Substitutions in a minibinder for an ArnR1-like protein

The target was an ArnR1-like winged helix-turn-helix domain-containing protein from a Candidatus Bathyarchaeota archaeon.

Target sequence: MVLRKPAAYRSKIKIYVDMLEVIRREGGEAKPTKILYGANLSYDRFQKYISQLKEKEFIVEVKKNDGKILSYKLTDKAYNFLEEFKKVKRFIDAFGLTF

Starting minibinder: SVEEYRDLFAFMKFLFEEIVYDEFEDEEDENEEEENEEEREFRRELIERARRAFEAAIEEFEREIGRTDDSEELRALLVRFFMYIMRYIRARRQ

Modelled complex:
């Protein structure tokens, strides 16, 4: 068994991108647990950040008929954000920099 | 190209203003449980001063980038802008 070191600090920018990329890779819509595990978040941090992403209109809730949340779906704003972020990442990678 | 670098700056500015500013608010609300009122007010004052310095730095970079028409100079300014902002973010988060 290989013990894994605790995750290093991630900036909020990196956390947002990680969460949005999980959803994008799932075809633009993902269940809460997929995002939580795919972005390596605790439940409390997931709840905080998913609420912030919704508030900023990067995602929308997809609800069941009873009003319970089934999944989260990327908005056009989120797709544009991820495209522009790739441009910035390519730029800073050329200089050996990271977020 | 000059236009591409200015577009990158606009997005970097958006990124830092829309996401990084939330971290200032989070810091004001977090870490309250172990502080008395005088300590909390002093820390809030430090955070507010940091926020204003951050805003002033962004405005200064915006002015410099806006008056620069040289591609190599713009690229250097963008790298310095990114490094400045990320050093600031990392220092506050340890």

The structures and binding effects described here came from prediction, not measurement.

The first variant changed two residues in the binder's first helix, phenylalanine 16 to glutamate and aspartate 26 to leucine. It came out far behind the starting design in the prediction, with no reliable placement on the target. Phe16 had rested against target Ile13, and Asp26 had formed salt bridges with target Lys12 and Lys48. Either a charge beside a hydrophobic side chain or the loss of those salt bridges could have been responsible. The starting sequence remained the working design.

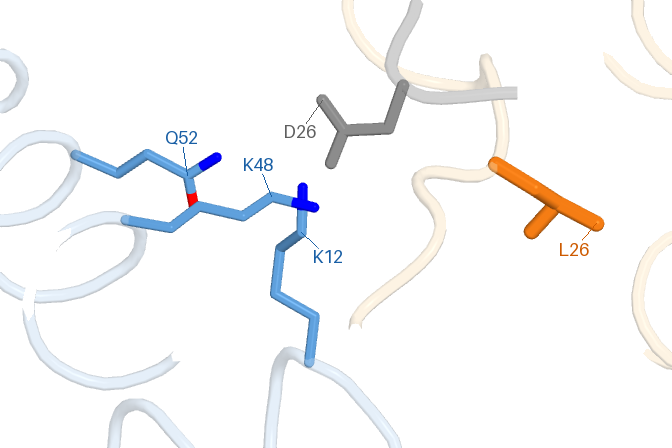
Aspartate 26 to leucine, laid onto the earlier pose near Lys12, Lys48 and Gln52, with the old side chain gray, the new one orange and target residues blue. Throughout, dashed lines are the polar contacts of just the one model drawn; the discussion ignores those that don't recur across predictions.

Next came aspartate 22 to leucine in the first helix and phenylalanine 82 to isoleucine in the third. Predicted binding was sharply reduced, and the binder's position became uncertain. Leucine could not replace the salt bridge from Asp22 to target Lys56. Phe82 had nestled among target Ile92, Leu97, Thr98 and Phe99, a space that the smaller, branched isoleucine may have filled poorly.

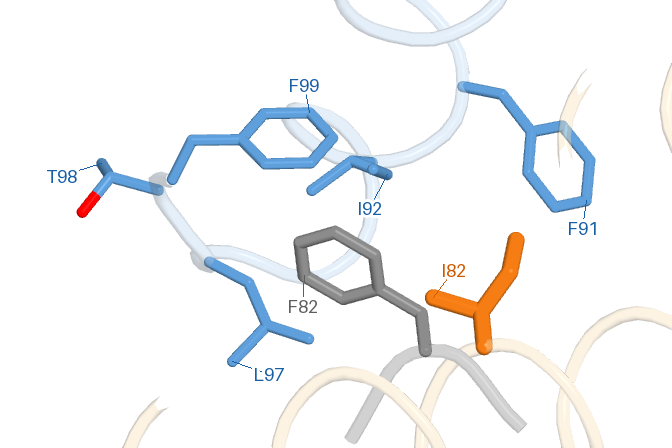
Phenylalanine 82 to isoleucine, with target Phe91, Ile92, Leu97, Thr98 and Phe99.

With glutamate 23 to tyrosine in the first helix and arginine 75 to phenylalanine in the third, the modelled interface deteriorated badly. No dependable complex emerged. Glu23 had hydrogen-bonded to the backbone of target Lys12, while Arg75 had lain against target Phe91 and Phe95. An aromatic ring might seem suited to those neighbours, but its effect could not be separated from the loss of the glutamate.

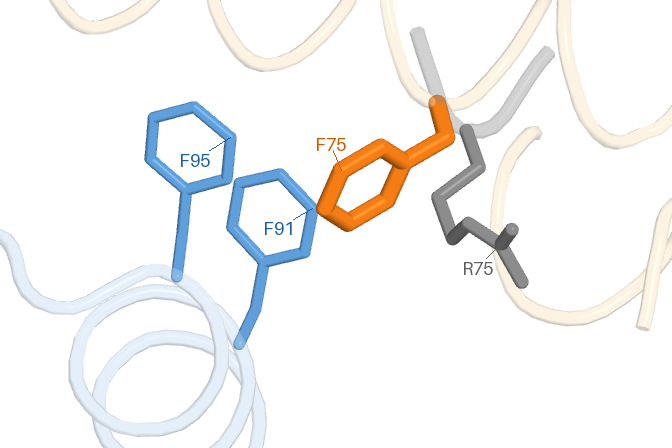
Arginine 75 to phenylalanine, beside target Phe91 and Phe95.

Arginine 75 to glutamine, together with arginine 93 to tyrosine at the end of the third helix, left predicted binding essentially unchanged. Gln75 still met target Phe91 and Phe95, and Tyr93 still met target Tyr9, although binder Arg90 lost its hydrogen bond to the backbone of target Phe99. Neither position appeared to need a positive charge. The working design stayed as it was.

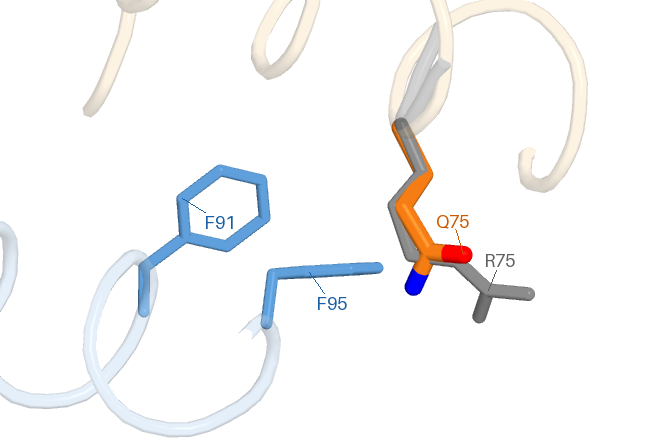
Arginine 75 to glutamine, beside target Phe91 and Phe95.

Another variant changed methionine 86 and arginine 90, both in the third helix, to phenylalanine. It fell far behind in the prediction and could not be placed with confidence. Met86 had touched target Phe99, and Arg90 had hydrogen-bonded to Thr98 and the backbone at the end of the target chain. A phenylalanine side chain cannot donate such bonds, and the added rings may also have crowded the site.

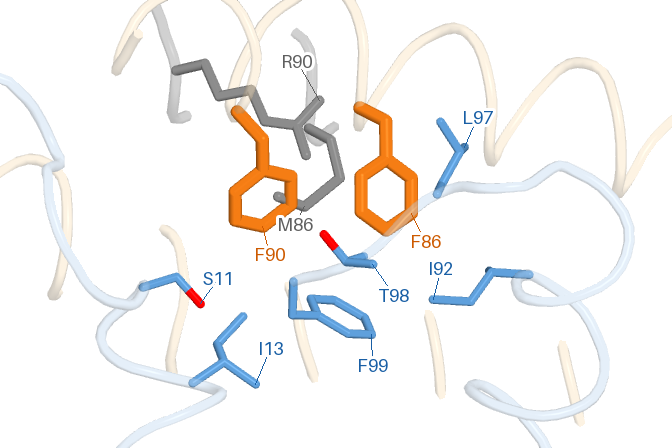
Arginine 90 and methionine 86 to phenylalanine, with target Ser11, Ile13, Ile92, Leu97, Thr98 and Phe99.

Glutamate 30 to proline, in the loop after the first helix, was paired with phenylalanine 82 to leucine. Predicted binding was greatly reduced, again without a trustworthy pose. Proline removed the side chain that had formed a salt bridge with target Lys48, and it may have constrained the loop. Leucine, like isoleucine earlier, lacked the broad ring that had fitted between target Ile92 and Phe99.

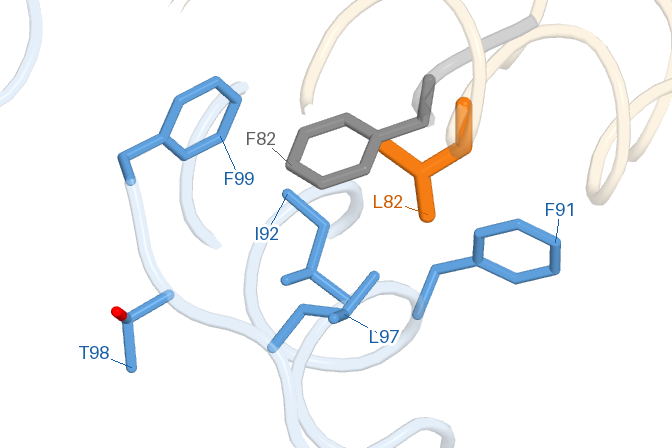
Phenylalanine 82 to leucine, with target Phe91, Ile92, Leu97, Thr98 and Phe99.

When glutamate 30 went to alanine and leucine 78 to isoleucine, the modelled interface deteriorated. Ala30 gave up the salt bridge to target Lys48, while Ile78, in the third helix, kept leucine's contact with target Phe91. Elsewhere, binder Met12 lost touch with target Val88 and Phe91, and binder Leu15 with target Phe99. The missing charge or a small shift in helix packing could have explained the decline.

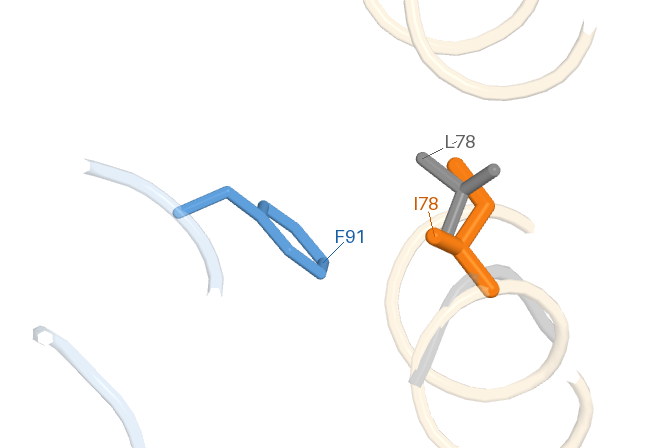
Leucine 78 to isoleucine, beside target Phe91.

The variant combining glutamate 32 to isoleucine, in the loop, with arginine 93 to phenylalanine came out ahead in the prediction. Position 32 had no lasting contact with the target in either form, and Phe93 only grazed target Tyr9, against which the arginine had rested. Binder Asp22 gained a hydrogen bond to target Tyr16, but binder Glu18, Glu23 and Arg90 each gave up an interaction. The contacts offered no clear explanation for the gain. This variant became the working design.

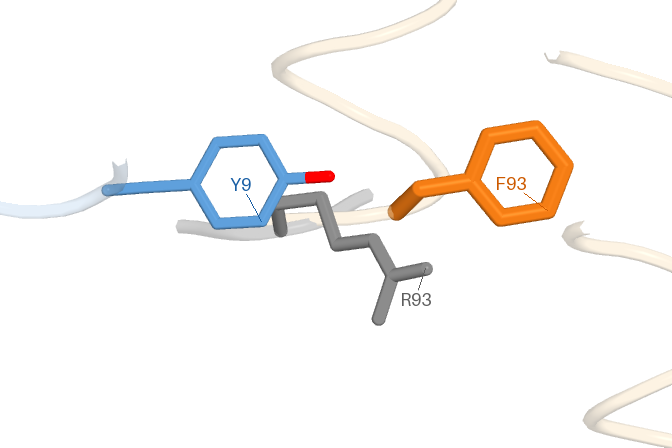
Arginine 93 to phenylalanine, near target Tyr9.

Glutamate 18 to threonine and isoleucine 19 to valine, neighbours in the first helix, improved predicted binding. Glu18 had by then formed a salt bridge with target Lys56, and threonine lay against that lysine instead. Val19 preserved isoleucine's contacts with target Lys12, Ile13 and Tyr16. Shorter side chains may have let the helix sit more comfortably, though neither was tested alone. Both were carried forward.

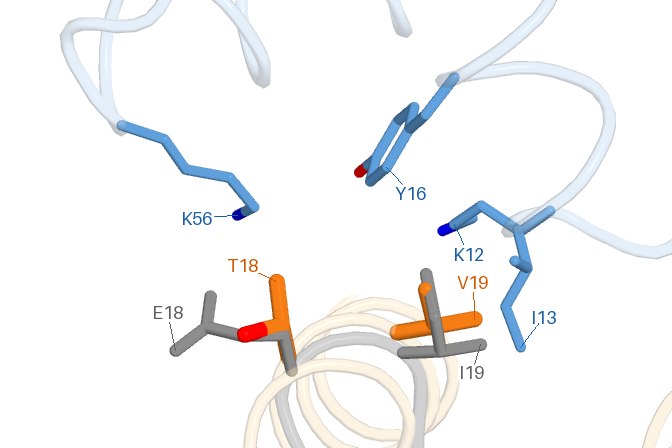
Isoleucine 19 to valine and glutamate 18 to threonine, with target Lys12, Ile13, Tyr16 and Lys56.

Changing methionine 86 to lysine and phenylalanine 93 to tyrosine put the next variant far behind in the prediction. Lys86 traded methionine's contact with target Phe99 for a hydrogen bond to the backbone of target Thr98, while binder Arg90 lost its bonds to the backbone of both. Tyr93 merely brushed target Tyr9 and Arg45. Since tyrosine had been tolerated there earlier, the lysine was the likelier cause, perhaps by displacing Arg90.

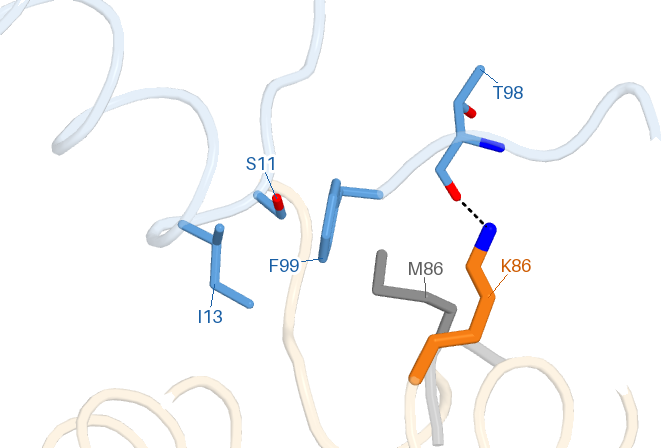
Methionine 86 to lysine, with target Ser11, Ile13, Thr98 and Phe99.

Leucine 8 to methionine and phenylalanine 16 to isoleucine, both in the first helix, caused a large drop in predicted binding. Leu8 had touched target Lys87, Val88 and Phe91, whereas methionine retained only Phe91. Ile16 lost the ring's contact with target Ile13. Both replacements were hydrophobic, which suggested that shape and reach mattered along this face too.

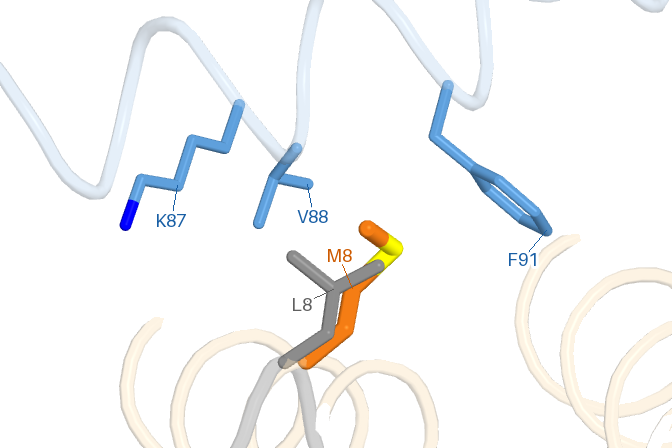
Leucine 8 to methionine, with target Lys87, Val88 and Phe91.

With aspartate 22 to serine and valine 79 to lysine, the modelled interface improved. Serine gave up the salt bridge to target Lys56, but kept the hydrogen bond to Tyr16 and added bonds to Lys12 and Gln52. Its small hydroxyl group seemed well suited to this polar cluster. Lys79, in the third helix, kept valine's contact with target Phe95 but not Phe91. The pair entered the working design, even though binder Glu25 now sat near the like-charged target Glu55.

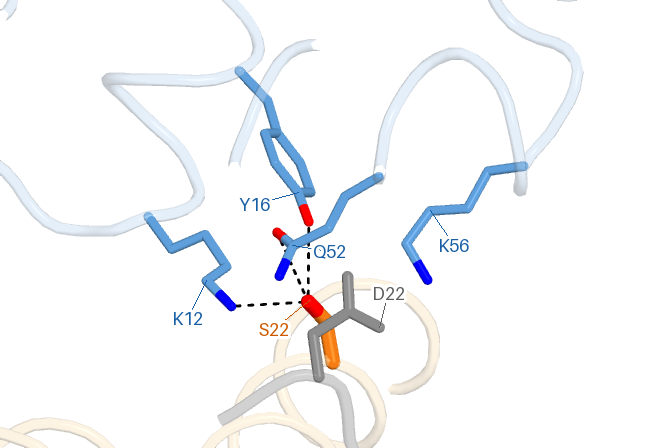
Aspartate 22 to serine, with target Lys12, Tyr16, Gln52 and Lys56.

Phenylalanine 11 to isoleucine in the first helix, made alongside glutamate in place of phenylalanine 42 in the second, strongly reduced predicted binding. Phe11 had spanned target Phe81, Glu84, Phe85 and Val88, and isoleucine lost both aromatic partners. Binder Leu15 also exchanged target Phe99 for Val88. Position 42 stayed clear of the target, although a charge there might have disturbed the binder's own fold.

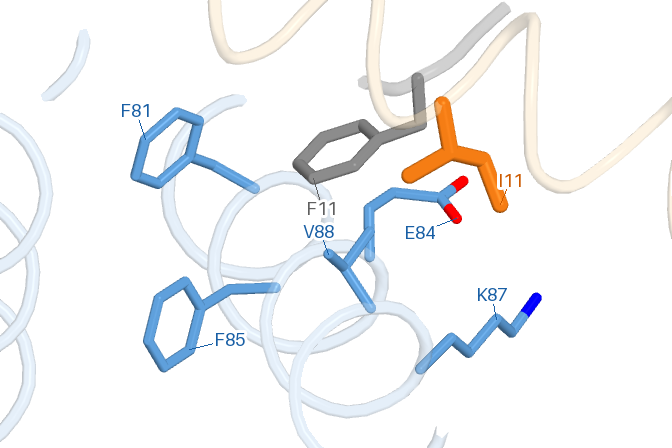
Phenylalanine 11 to isoleucine, with target Phe81, Glu84, Phe85, Lys87 and Val88.

A variant with glutamate 23 to lysine and isoleucine 89 to alanine came out a long way behind in the prediction. Glu23 had formed a salt bridge with target Lys12. The new lysine made no stable contact, as might be expected between like charges. Ala89, in the third helix, lost isoleucine's faint contact with target Ile13. Binder Leu15, Thr18 and Val19 also shed contacts, suggesting that the first helix had shifted.

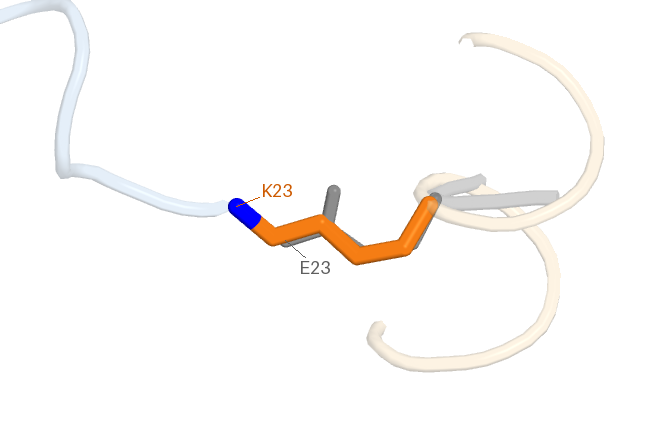
Glutamate 23 to lysine, with the old binder laid onto the new pose and no target residue close enough to be drawn.

Phenylalanine 11 to isoleucine was then combined with methionine 83 to leucine, and the modelled interface deteriorated severely. Leu83, in the third helix, kept methionine's contact with target Leu97. Ile11 again failed to reach target Phe81 and Phe85, while binder Leu15 lost target Ile13 and Phe99. A similar decline with two different partner substitutions pointed to the missing Phe11 ring.

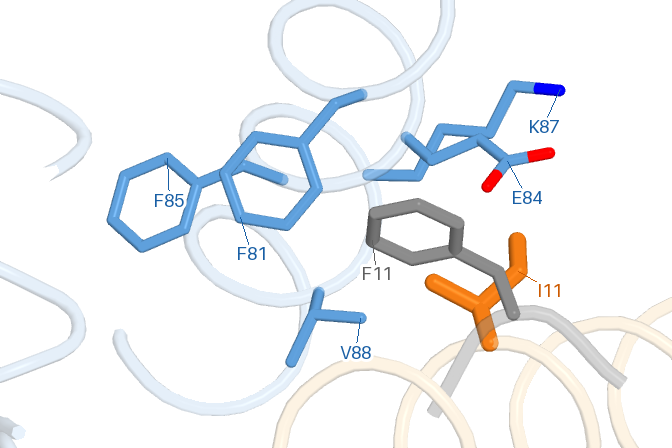
Phenylalanine 11 to isoleucine, shown among target Phe81, Glu84, Phe85, Lys87 and Val88.

Returning lysine 79 to valine while changing phenylalanine 82 to asparagine greatly reduced predicted binding and left the binder without a credible pose. Lys79 had touched target Phe95, but so had valine in earlier working designs. Suspicion therefore fell on Asn82, a small polar residue facing target Ile92, Leu97 and Phe99. Every variant that replaced Phe82 had lost its pose, though each also carried a second substitution.

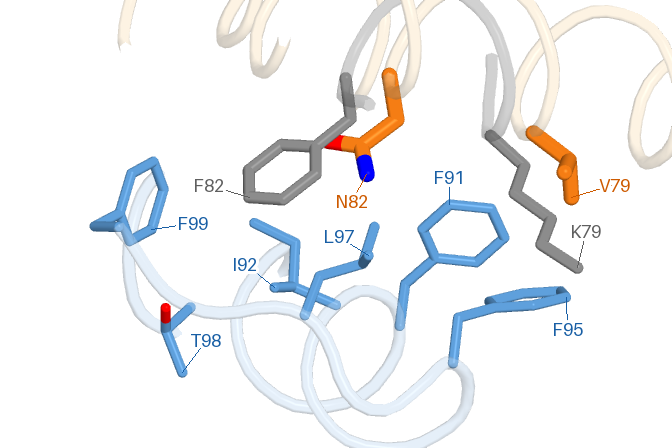
Phenylalanine 82 to asparagine and lysine 79 to valine, with target Phe91, Ile92, Phe95, Leu97, Thr98 and Phe99.

The best design overall was the working design carrying Thr18, Val19, Ser22, Ile32, Lys79 and Phe93. It came out far ahead of the starting design in the prediction, with a confidently modelled interface.

Final minibinder: SVEEYRDLFAFMKFLFETVVYSEFEDEEDENIEEENEEEREFRRELIERARRAFEAAIEEFEREIGRTDDSEELRALLKRFFMYIMRYIRARFQ

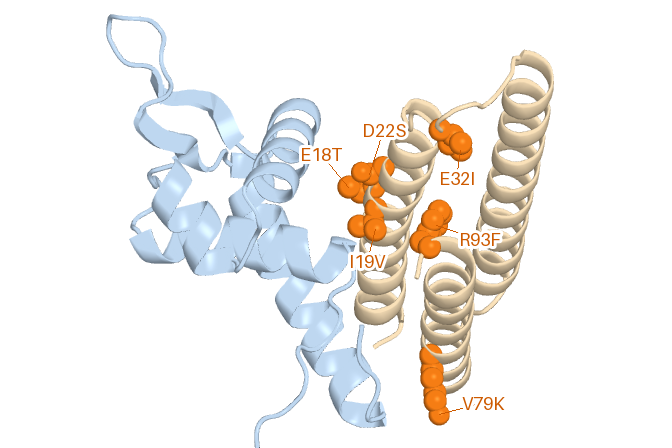
The final complex, with the target pale blue, the binder pale orange and side chains that differ from the start as orange spheres.

For this target, the predictions favored aromatic rings at binder positions 11 and 82, the former against target Phe81 and Phe85, the latter among Ile92, Leu97 and Phe99. Binder Leu8, Leu15, Phe16 and Met86 extended that hydrophobic face, while Arg90 held the backbone at the target's end. Near target Lys12, Tyr16 and Lys56, the preferred set was compact: Thr18, Val19 and a hydrogen-bonding Ser22. Acidic residues at binder positions 23 and 26 complemented target Lys12 and Lys48.

Because substitutions came in pairs, these preferences remained inferences. The predictions argued against shrinking the rings at 11, 16 and 82, removing the acids at 23 and 26, or replacing Met86 and Arg90, while positions 75, 79 and 93 allowed more freedom.